Q: What surface of the target does this nanobody cover? The target is a DUF4219 domain-containing protein from Cajanus cajan, possibly just one domain of it.

Target: MAGLTNGIPLPKLTKDVNYDNWKLQMKALLGSQDNWDVVENGHEEPVTTEGYTNAQLNALKVVRAKDKATLYLLYRAVDESGFEKIANAKSSKEAWDILEKTKKGDERVKQVRLQTLRGKL

Starting nanobody: QVQLQESGGGSVQAGGSLKLSCAASGRISRVLEMGWFRQAPGQDREFVATIYWDGDTNYADSVKGRFTISRDNAKNTGYLQMNSLKPEDTAVYYCAASGFDRETGAFSPLYWGQGTQVTVSS

Computed backbone of the complex, before any changes:
């Protein structure tokens, strides 16, 4: 199906899932599809393609398609709450970084709350 | 329960136009991707067009320039404007969509409509 689904089982990042485990599984999956490099490193979007050769235009098209496909995989691997946080991301790298920052922030709040409760006992 | 409802099919003469609609309901809370496929008698189901929530589109070469896919996110509805219709466009047109499941909040499997007939006479 062109762009509607690829049928790949994906780990799901919900509020009850350990983010570090999800991250490892998702990174391995993206690596196996040759998609991890656009998440890890991003890609440069040029201000203009004026003066690009046909080879440069084709290379840009390939990386844009890879990034779009990877971003779409990330949307399928989150719940609706996660999608709302990354819906405006312009790249898979941006979406990934948003998820990481959000989930690490959630873990810090949880650890501070646990330390507070332990201090009161 | 029906998750997608197509409408707008019918018969027209070659060169005419039709506009198909696909409304998502039931378990789909937010459609992320919606598309149209078609199947003529004795043929495999063929991709026609898709549209993403952000408005990005993709078309089969056979319909590019003649068909326009669009969506109304507030209504969870997609549209296929079909212009300059040809007899070879005669088929049952199926809407397909995926998005978030209303009950689980997770990304849903692909849902299909029941299809709407489009017939283009010479």
């Amino acid at each position: 199906m062109a762009g509607l689904t690829n049928g790949i089982p994906l780990p799901k990042l919900t509020k009850d899932v350990n983010y570090d485990n999800w991250k490892l599984q998702m990174k391995a999956l993206l690596g196996s599809q040759d998609n991890w490099d656009v998440v890890e490193n991003g890609h440069e979007e040029p201000v203009t393609t004026e003066g690009y050769t046909n080879a440069q235009l084709n290379a840009l098209k390939v990386v844009r398609a890879k990034d779009k496909a990877t971003l779409y995989l990330l949307y399928r691997a989150v719940d609706e709450s996660g999608f709302e946080k990354i819906a405006n991301a312009k790249s898979s790298k941006e979406a990934w970084d948003i998820l990481e920052k959000t989930k690490k922030g959630d873990e810090r709040v949880k650890q501070v709350r646990l330390q507070t409760l332990r201090g009161k006992l | 329960q029906v998750q997608l409802q197509e409408s707008g099919g019918g018969s027209v003469q070659a060169g005419g136009s039709l506009k198909l609609s696909c409304a998502a309901s039931g378990r789909i809370s937010r459609v992320l991707e919606m598309g149209w496929f078609r199947q003529a008698p004795g043929q495999d189901r063929e991709f026609v067009a898709t549209i993403y929530w952000d408005g990005d589109t993709n078309y089969a070469d056979s319909v590019k320039g003649r068909f326009t896919i669009s969506r109304d996110n507030a209504k969870n509805t997609g549209y296929l404007q079909m212009n300059s219709l040809k007899p070879e466009d005669t088929a049952v047109y199926y809407c397909a969509a995926s998005g978030f499941d209303r009950e689980t909040g997770a990304f849903s499997p692909l849902y299909w409509g029941q299809g709407t007939q489009v017939t283009v006479s010479s």

A: It covers a helical patch running from the target's Lys68 to Glu84, with aromatic Tyr72, Tyr75 and Phe83 among charged residues, and reaches the N-terminal loop around Leu4. Numbering is sequential along each chain, not by an antibody scheme. All structures and effects on binding here are computed, not measured. Each design mutates the incumbent, the best binder so far, and is compared with it.

Q: Should I expect serine in place of Asp56, with glycine in place of Ser98, to change binding?

A: Yes, the prediction is much worse. Asp56 in CDR2 rests against the target's Lys68, while Ser98 in CDR3 has no steady contact. The mutant cannot be placed reliably, and the two effects cannot be separated.

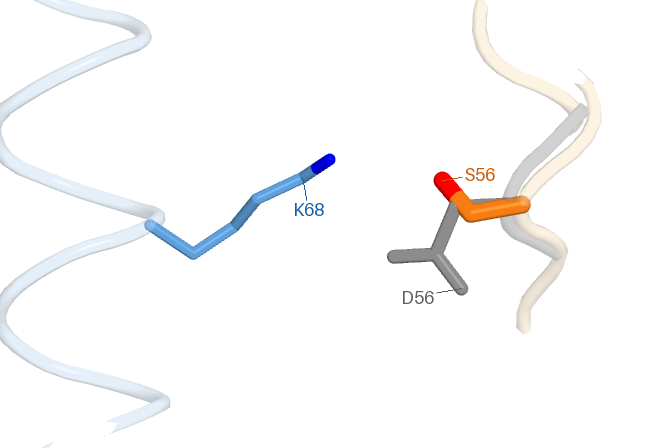
Serine in place of Asp56 near the target's Lys68, overlaid on the earlier pose, with the old side chain gray, the new orange and target residues blue. Dashes in these pictures mark polar contacts in a single prediction; the text goes by what most predictions agree on, which may be fewer bonds.

Q: What would you expect from tyrosine in place of Phe107?

A: Expect roughly unchanged binding. Either ring lies against the target's Arg76, so the hydroxyl seems to add little. The starting nanobody remains the incumbent.

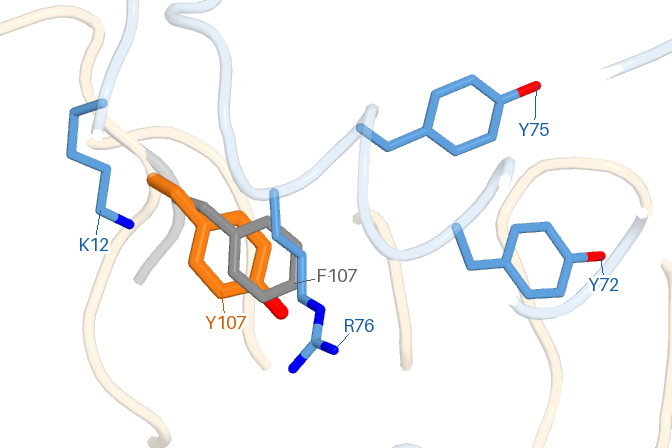
Tyrosine in place of Phe107, with the target's Tyr75 and Arg76.

Q: In what direction, if any, would serine in place of Gly105 move binding?

A: Predicted binding stays about level, and the mutation is not kept. This CDR3 residue hydrogen-bonds to the target's Glu80 backbone to backbone, which serine does as well as glycine.

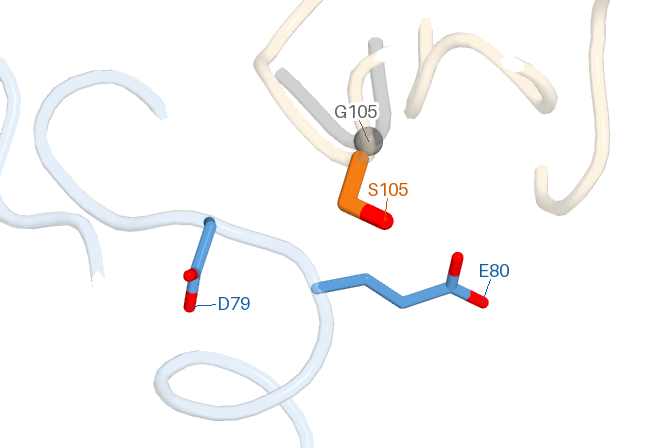
Serine in place of Gly105, beside the target's Asp79 and Glu80.

Q: With prolines in place of Phe100 and Phe107, does the nanobody bind more or less avidly?

A: Far less avidly, the prediction says. Phe100 lies against the target's Asp79, Glu80 and Phe83, and Phe107 against its Arg76. Losing both rings while constraining CDR3 leaves no dependable pose, though either mutation could be responsible.

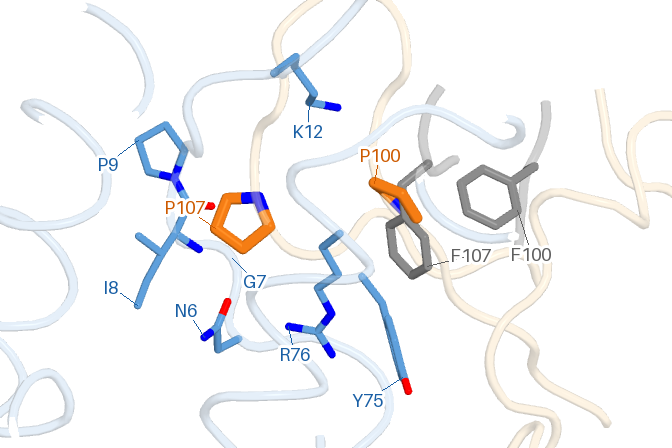
Prolines in place of Phe100 and Phe107, overlaid on the earlier pose near the target's Lys12, Tyr75 and Arg76.

Q: How does isoleucine in place of Glu33, with leucine in place of Trp53, look for binding?

A: Poor; modelled binding deteriorates. Glu33 in CDR1 touches the target's Leu4, and Trp53 in CDR2 spans its Tyr72, Tyr75 and Phe83. Leucine may be too small for that aromatic patch, but the mutations come together and the new pose is uncertain.

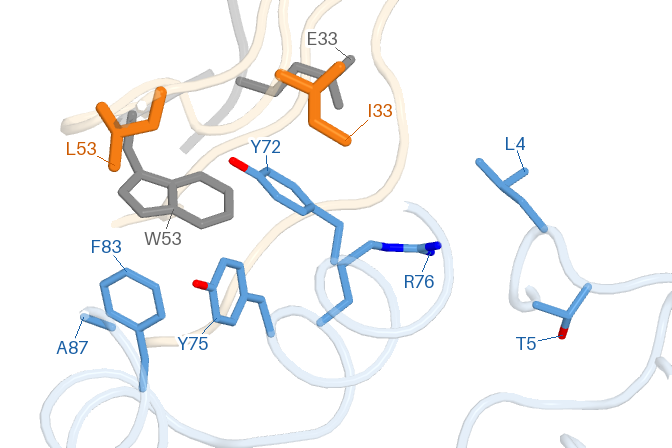
Isoleucine in place of Glu33 and leucine in place of Trp53, with the target's Leu4, Tyr72, Tyr75 and Phe83.

Q: Would valine in place of Ala96, with glutamate in place of Phe107, leave binding intact?

A: No, predicted binding weakens. Ala96 only grazes the target's Leu4. Glutamate could in principle pair with the target's Arg76, where Phe107 sits, but no trustworthy pose emerges to show that.

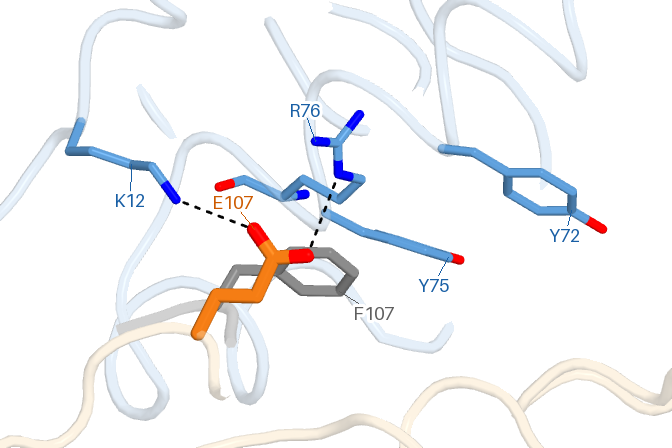
Glutamate in place of Phe107, near the target's Lys12 and Arg76.

Q: What would you expect from glutamine in place of Asp54?

A: Expect stronger binding, and a new incumbent. In CDR2, Asp54 forms a salt bridge with the target's Lys68. Glutamine hydrogen-bonds to the target's Lys68 and Tyr75 and to the backbone of Ala87 and Ala89, while its own backbone bonds to Tyr72. The binder's Trp53 also gains a bond to that Ala87 backbone. A longer side chain that both donates and accepts hydrogen bonds apparently suits this site.

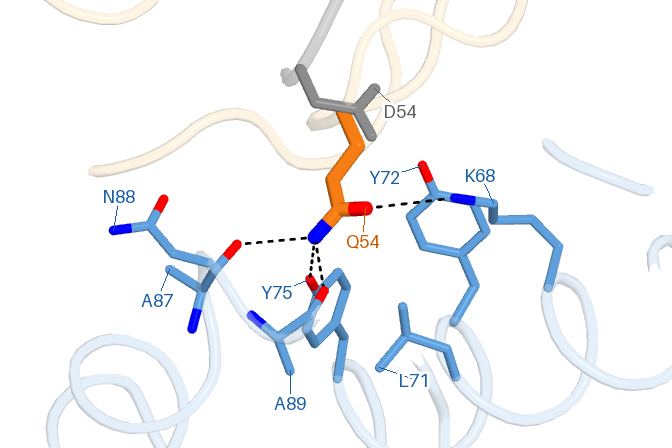
Glutamine in place of Asp54, among the target's Lys68, Tyr72, Tyr75, Ala87 and Ala89.

Q: Which way would leucine in place of Ala106, with aspartate in place of Leu110, move binding?

A: Upward in the prediction, so both are carried forward. Ala106 has no steady partner, whereas leucine reaches the target's Asp79. Leu110 rests on the target's Leu4, whereas aspartate hydrogen-bonds to the backbone of Leu4 and Thr5. The binder's Phe37 and Pro109 also gain contacts along that loop. Aspartate may help anchor it, but neither mutation can take sole credit.

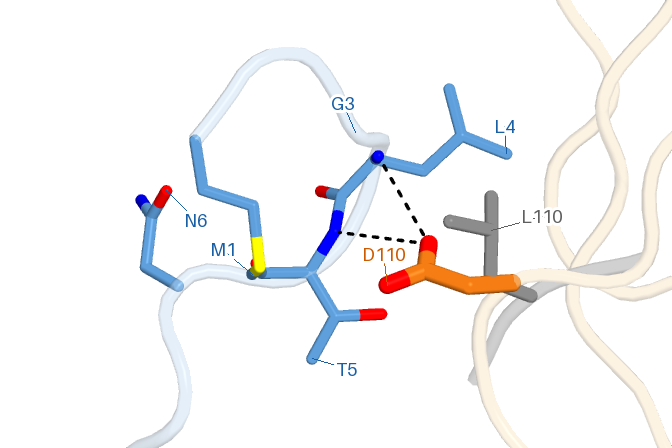
Aspartate in place of Leu110, beside the target's Leu4 and Thr5.

Q: With tyrosine in place of Gly55 and arginine in place of Phe100, is binding more or less avid?

A: Much less avid, as modelled, with no reliable pose. Gly55 just brushes the target's Tyr72, where a ring might crowd. Arginine offers charge to the target's Asp79 and Glu80 but gives up Phe100's aromatic contact with Phe83. Either could matter.

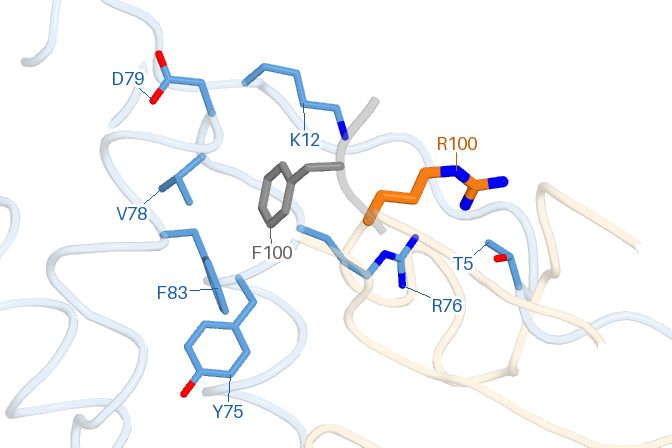
Arginine in place of Phe100, overlaid on the earlier pose near the target's Asp79 and Phe83.

Q: How does valine in place of Gln54 look?

A: Poor; predicted binding declines. Valine merely leans on the target's Tyr72. Glutamine's hydrogen bonds vanish, as does the one from the binder's Trp53, suggesting that this site needs polar groups.

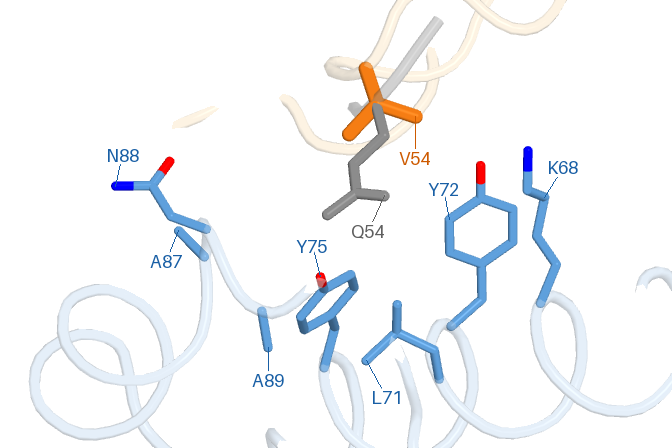
Valine in place of Gln54, with the target's Lys68, Tyr72, Tyr75 and Ala87.

Q: Should I expect serine in place of Asp56, on its own, to change binding?

A: Yes, expect it to weaken. In the incumbent, Asp56 forms a salt bridge with the target's Lys68 and a hydrogen bond with its Tyr72. Serine keeps only the latter, and the binder's Trp53 and Gln54 lose hydrogen bonds too. The charge plausibly steadies this part of CDR2.

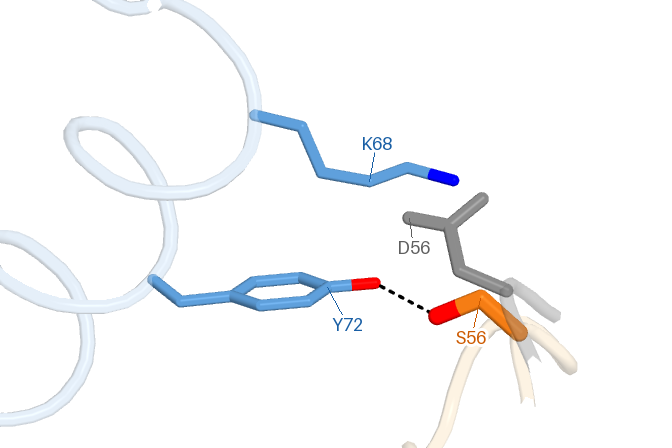
Serine in place of Asp56, beside the target's Lys68 and Tyr72.

Q: What would you expect from glycine in place of Ala96?

A: Expect much weaker binding. Alanine's methyl now sits against the target's Leu4, and glycine loses that contact. The binder's Glu33 and Pro109 also slip off the same loop. The methyl probably supports this packing, and glycine may also loosen the base of CDR3.

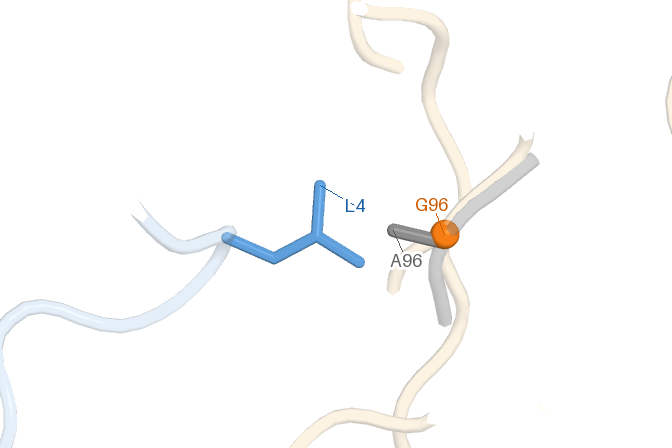
Glycine in place of Ala96, near the target's Leu4.

Q: In what direction would alanine in place of Gly105, with proline in place of Phe107, move binding?

A: Upward, by prediction, and this becomes the incumbent. Alanine preserves the backbone bond to the target's Glu80. Phenylalanine touches only the target's Arg76, but proline nestles against Lys12, Arg76 and Val78, although the binder's Trp53 loses its hold on the target's Ala87. The compact ring may fit more snugly, but the credit belongs to the pair. Evidently Pro107 is tolerated here, which casts suspicion on Pro100 in the double-proline design.

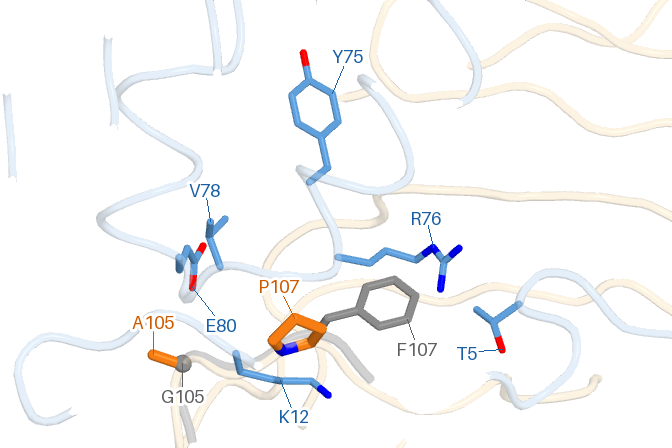
Alanine in place of Gly105 and proline in place of Phe107, with the target's Lys12, Arg76, Val78 and Glu80.

Q: With tyrosine in place of Ser29 and isoleucine in place of Leu32, is binding more or less avid?

A: Less avid, the modelling suggests. In CDR1, serine's hydrogen bond to the target's Glu80 gives way to simple packing by tyrosine. Leucine touches the target's Tyr75 and Phe83, isoleucine only Tyr75. Either loss could explain the decline.

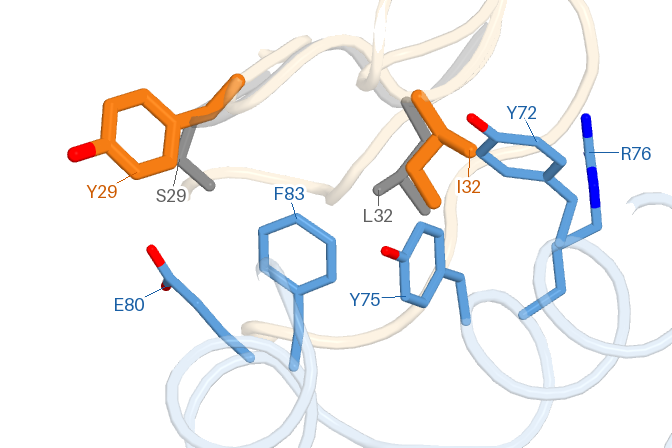
Tyrosine in place of Ser29 and isoleucine in place of Leu32, near the target's Tyr75, Glu80 and Phe83.

Q: How do tryptophans in place of Gln54 and Pro107 look?

A: Very poor; computed binding falls sharply. Both rings settle on the target's Tyr72 and Tyr75, with Trp107 also touching Arg76. Glutamine's hydrogen bonds are gone, along with proline's contacts with the target's Lys12 and Val78. The pose shifts, perhaps to accommodate the bulk.

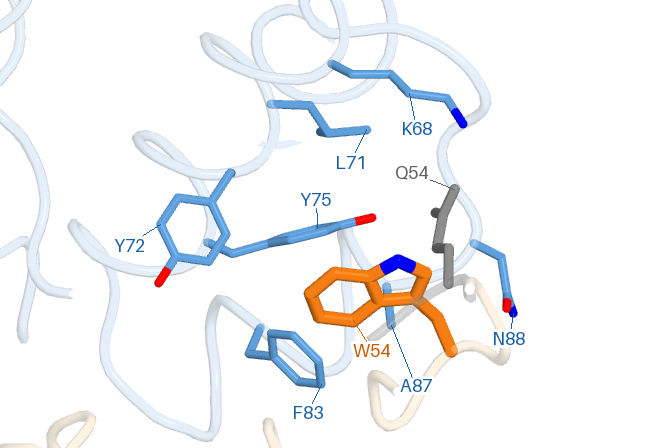
Tryptophan in place of Gln54, with the target's Lys68, Tyr72 and Tyr75.

Q: Would tyrosine in place of Asp56, with histidine in place of Asp110, leave binding intact?

A: No, the prediction worsens. Tyrosine still touches the target's Lys68 but loses the salt bridge and the bond to Tyr72. Histidine abandons aspartate's bonds to the target's Leu4 and Thr5, only skimming Tyr72 and Arg76. The binder's Glu33 also loses a salt bridge to that arginine. Both mutations may contribute.

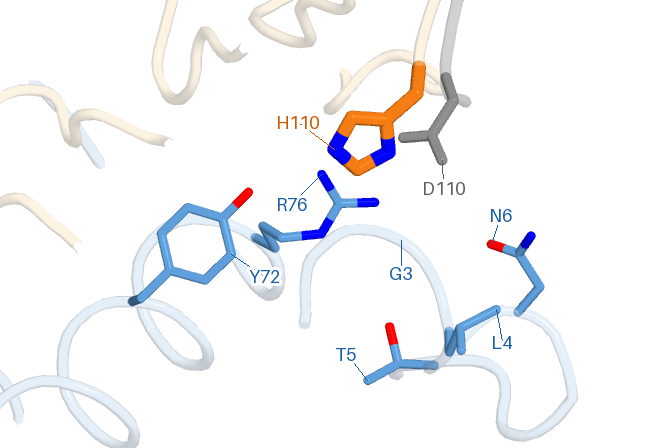
Histidine in place of Asp110, with the target's Leu4, Thr5, Tyr72 and Arg76.

Q: What would you expect from aspartate in place of Gln54, with phenylalanine in place of Pro107?

A: Expect much weaker binding from restoring these starting residues. Aspartate pairs with the target's Lys68 and bonds to Tyr72, but misses Tyr75, Ala87 and Ala89. Phenylalanine keeps only the target's Arg76 of proline's partners. Both narrower footprints probably cost something.

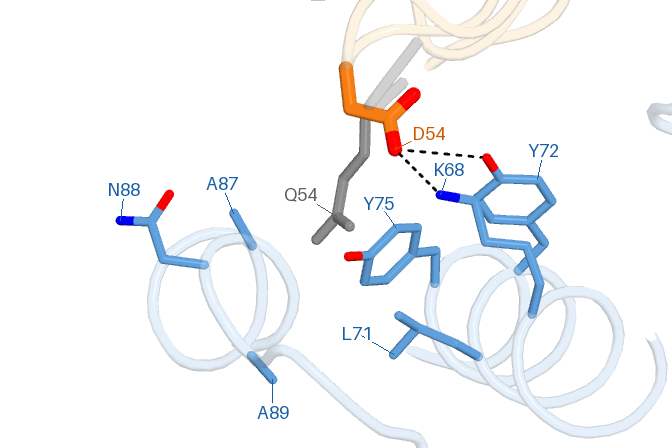
Aspartate in place of Gln54, among the target's Lys68, Tyr72, Tyr75, Ala87 and Ala89.

Q: Which way would aspartate in place of Gly35 move binding?

A: Downward, as predicted. Gly35 lies just within reach of the target's Leu4. Aspartate makes no steady contact, and the binder's Phe37 and Ala96 lose that leucine too. A charged side chain probably disrupts this nonpolar niche.

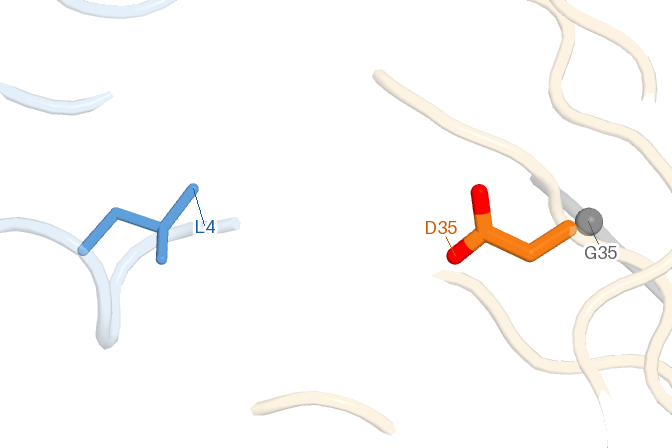
Aspartate in place of Gly35, near the target's Leu4.

Q: Which design is best overall?

A: The one carrying Gln54, Ala105, Leu106, Pro107 and Asp110. It is predicted to bind far better than the start, with a confidently modelled interface.

Its sequence: QVQLQESGGGSVQAGGSLKLSCAASGRISRVLEMGWFRQAPGQDREFVATIYWQGDTNYADSVKGRFTISRDNAKNTGYLQMNSLKPEDTAVYYCAASGFDRETALPSPDYWGQGTQVTVSS

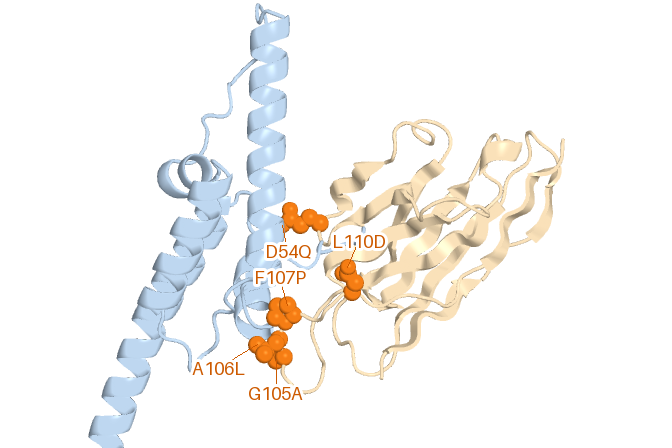
The final complex, target pale blue and binder pale orange, with side chains that differ from the start as orange spheres.

Q: What does this target want from a binder?

A: The predictions favor a polar CDR2 edge, with Gln54 for its hydrogen-bond network and acidic Asp56 facing the target's Lys68. They favor keeping Leu32, Tyr52, Trp53 and Phe100 over the target's aromatic patch, Ser29 and Arg30 at its Glu80 and Glu84, and Glu33 at its Arg76, though none of these is tested alone. In CDR3, the favored combination has a small residue at 105, compact Pro107 and hydrogen-bonding Asp110, while Leu106 shows no steady contact in the final model. The target's Leu4 seems to want Ala96's methyl, Phe37's ring and room left by Gly35. The changes to avoid are valine at 54, loss of charge at 56, glycine at 96, aspartate at 35 and, less certainly, bulky tryptophans at 54 and 107.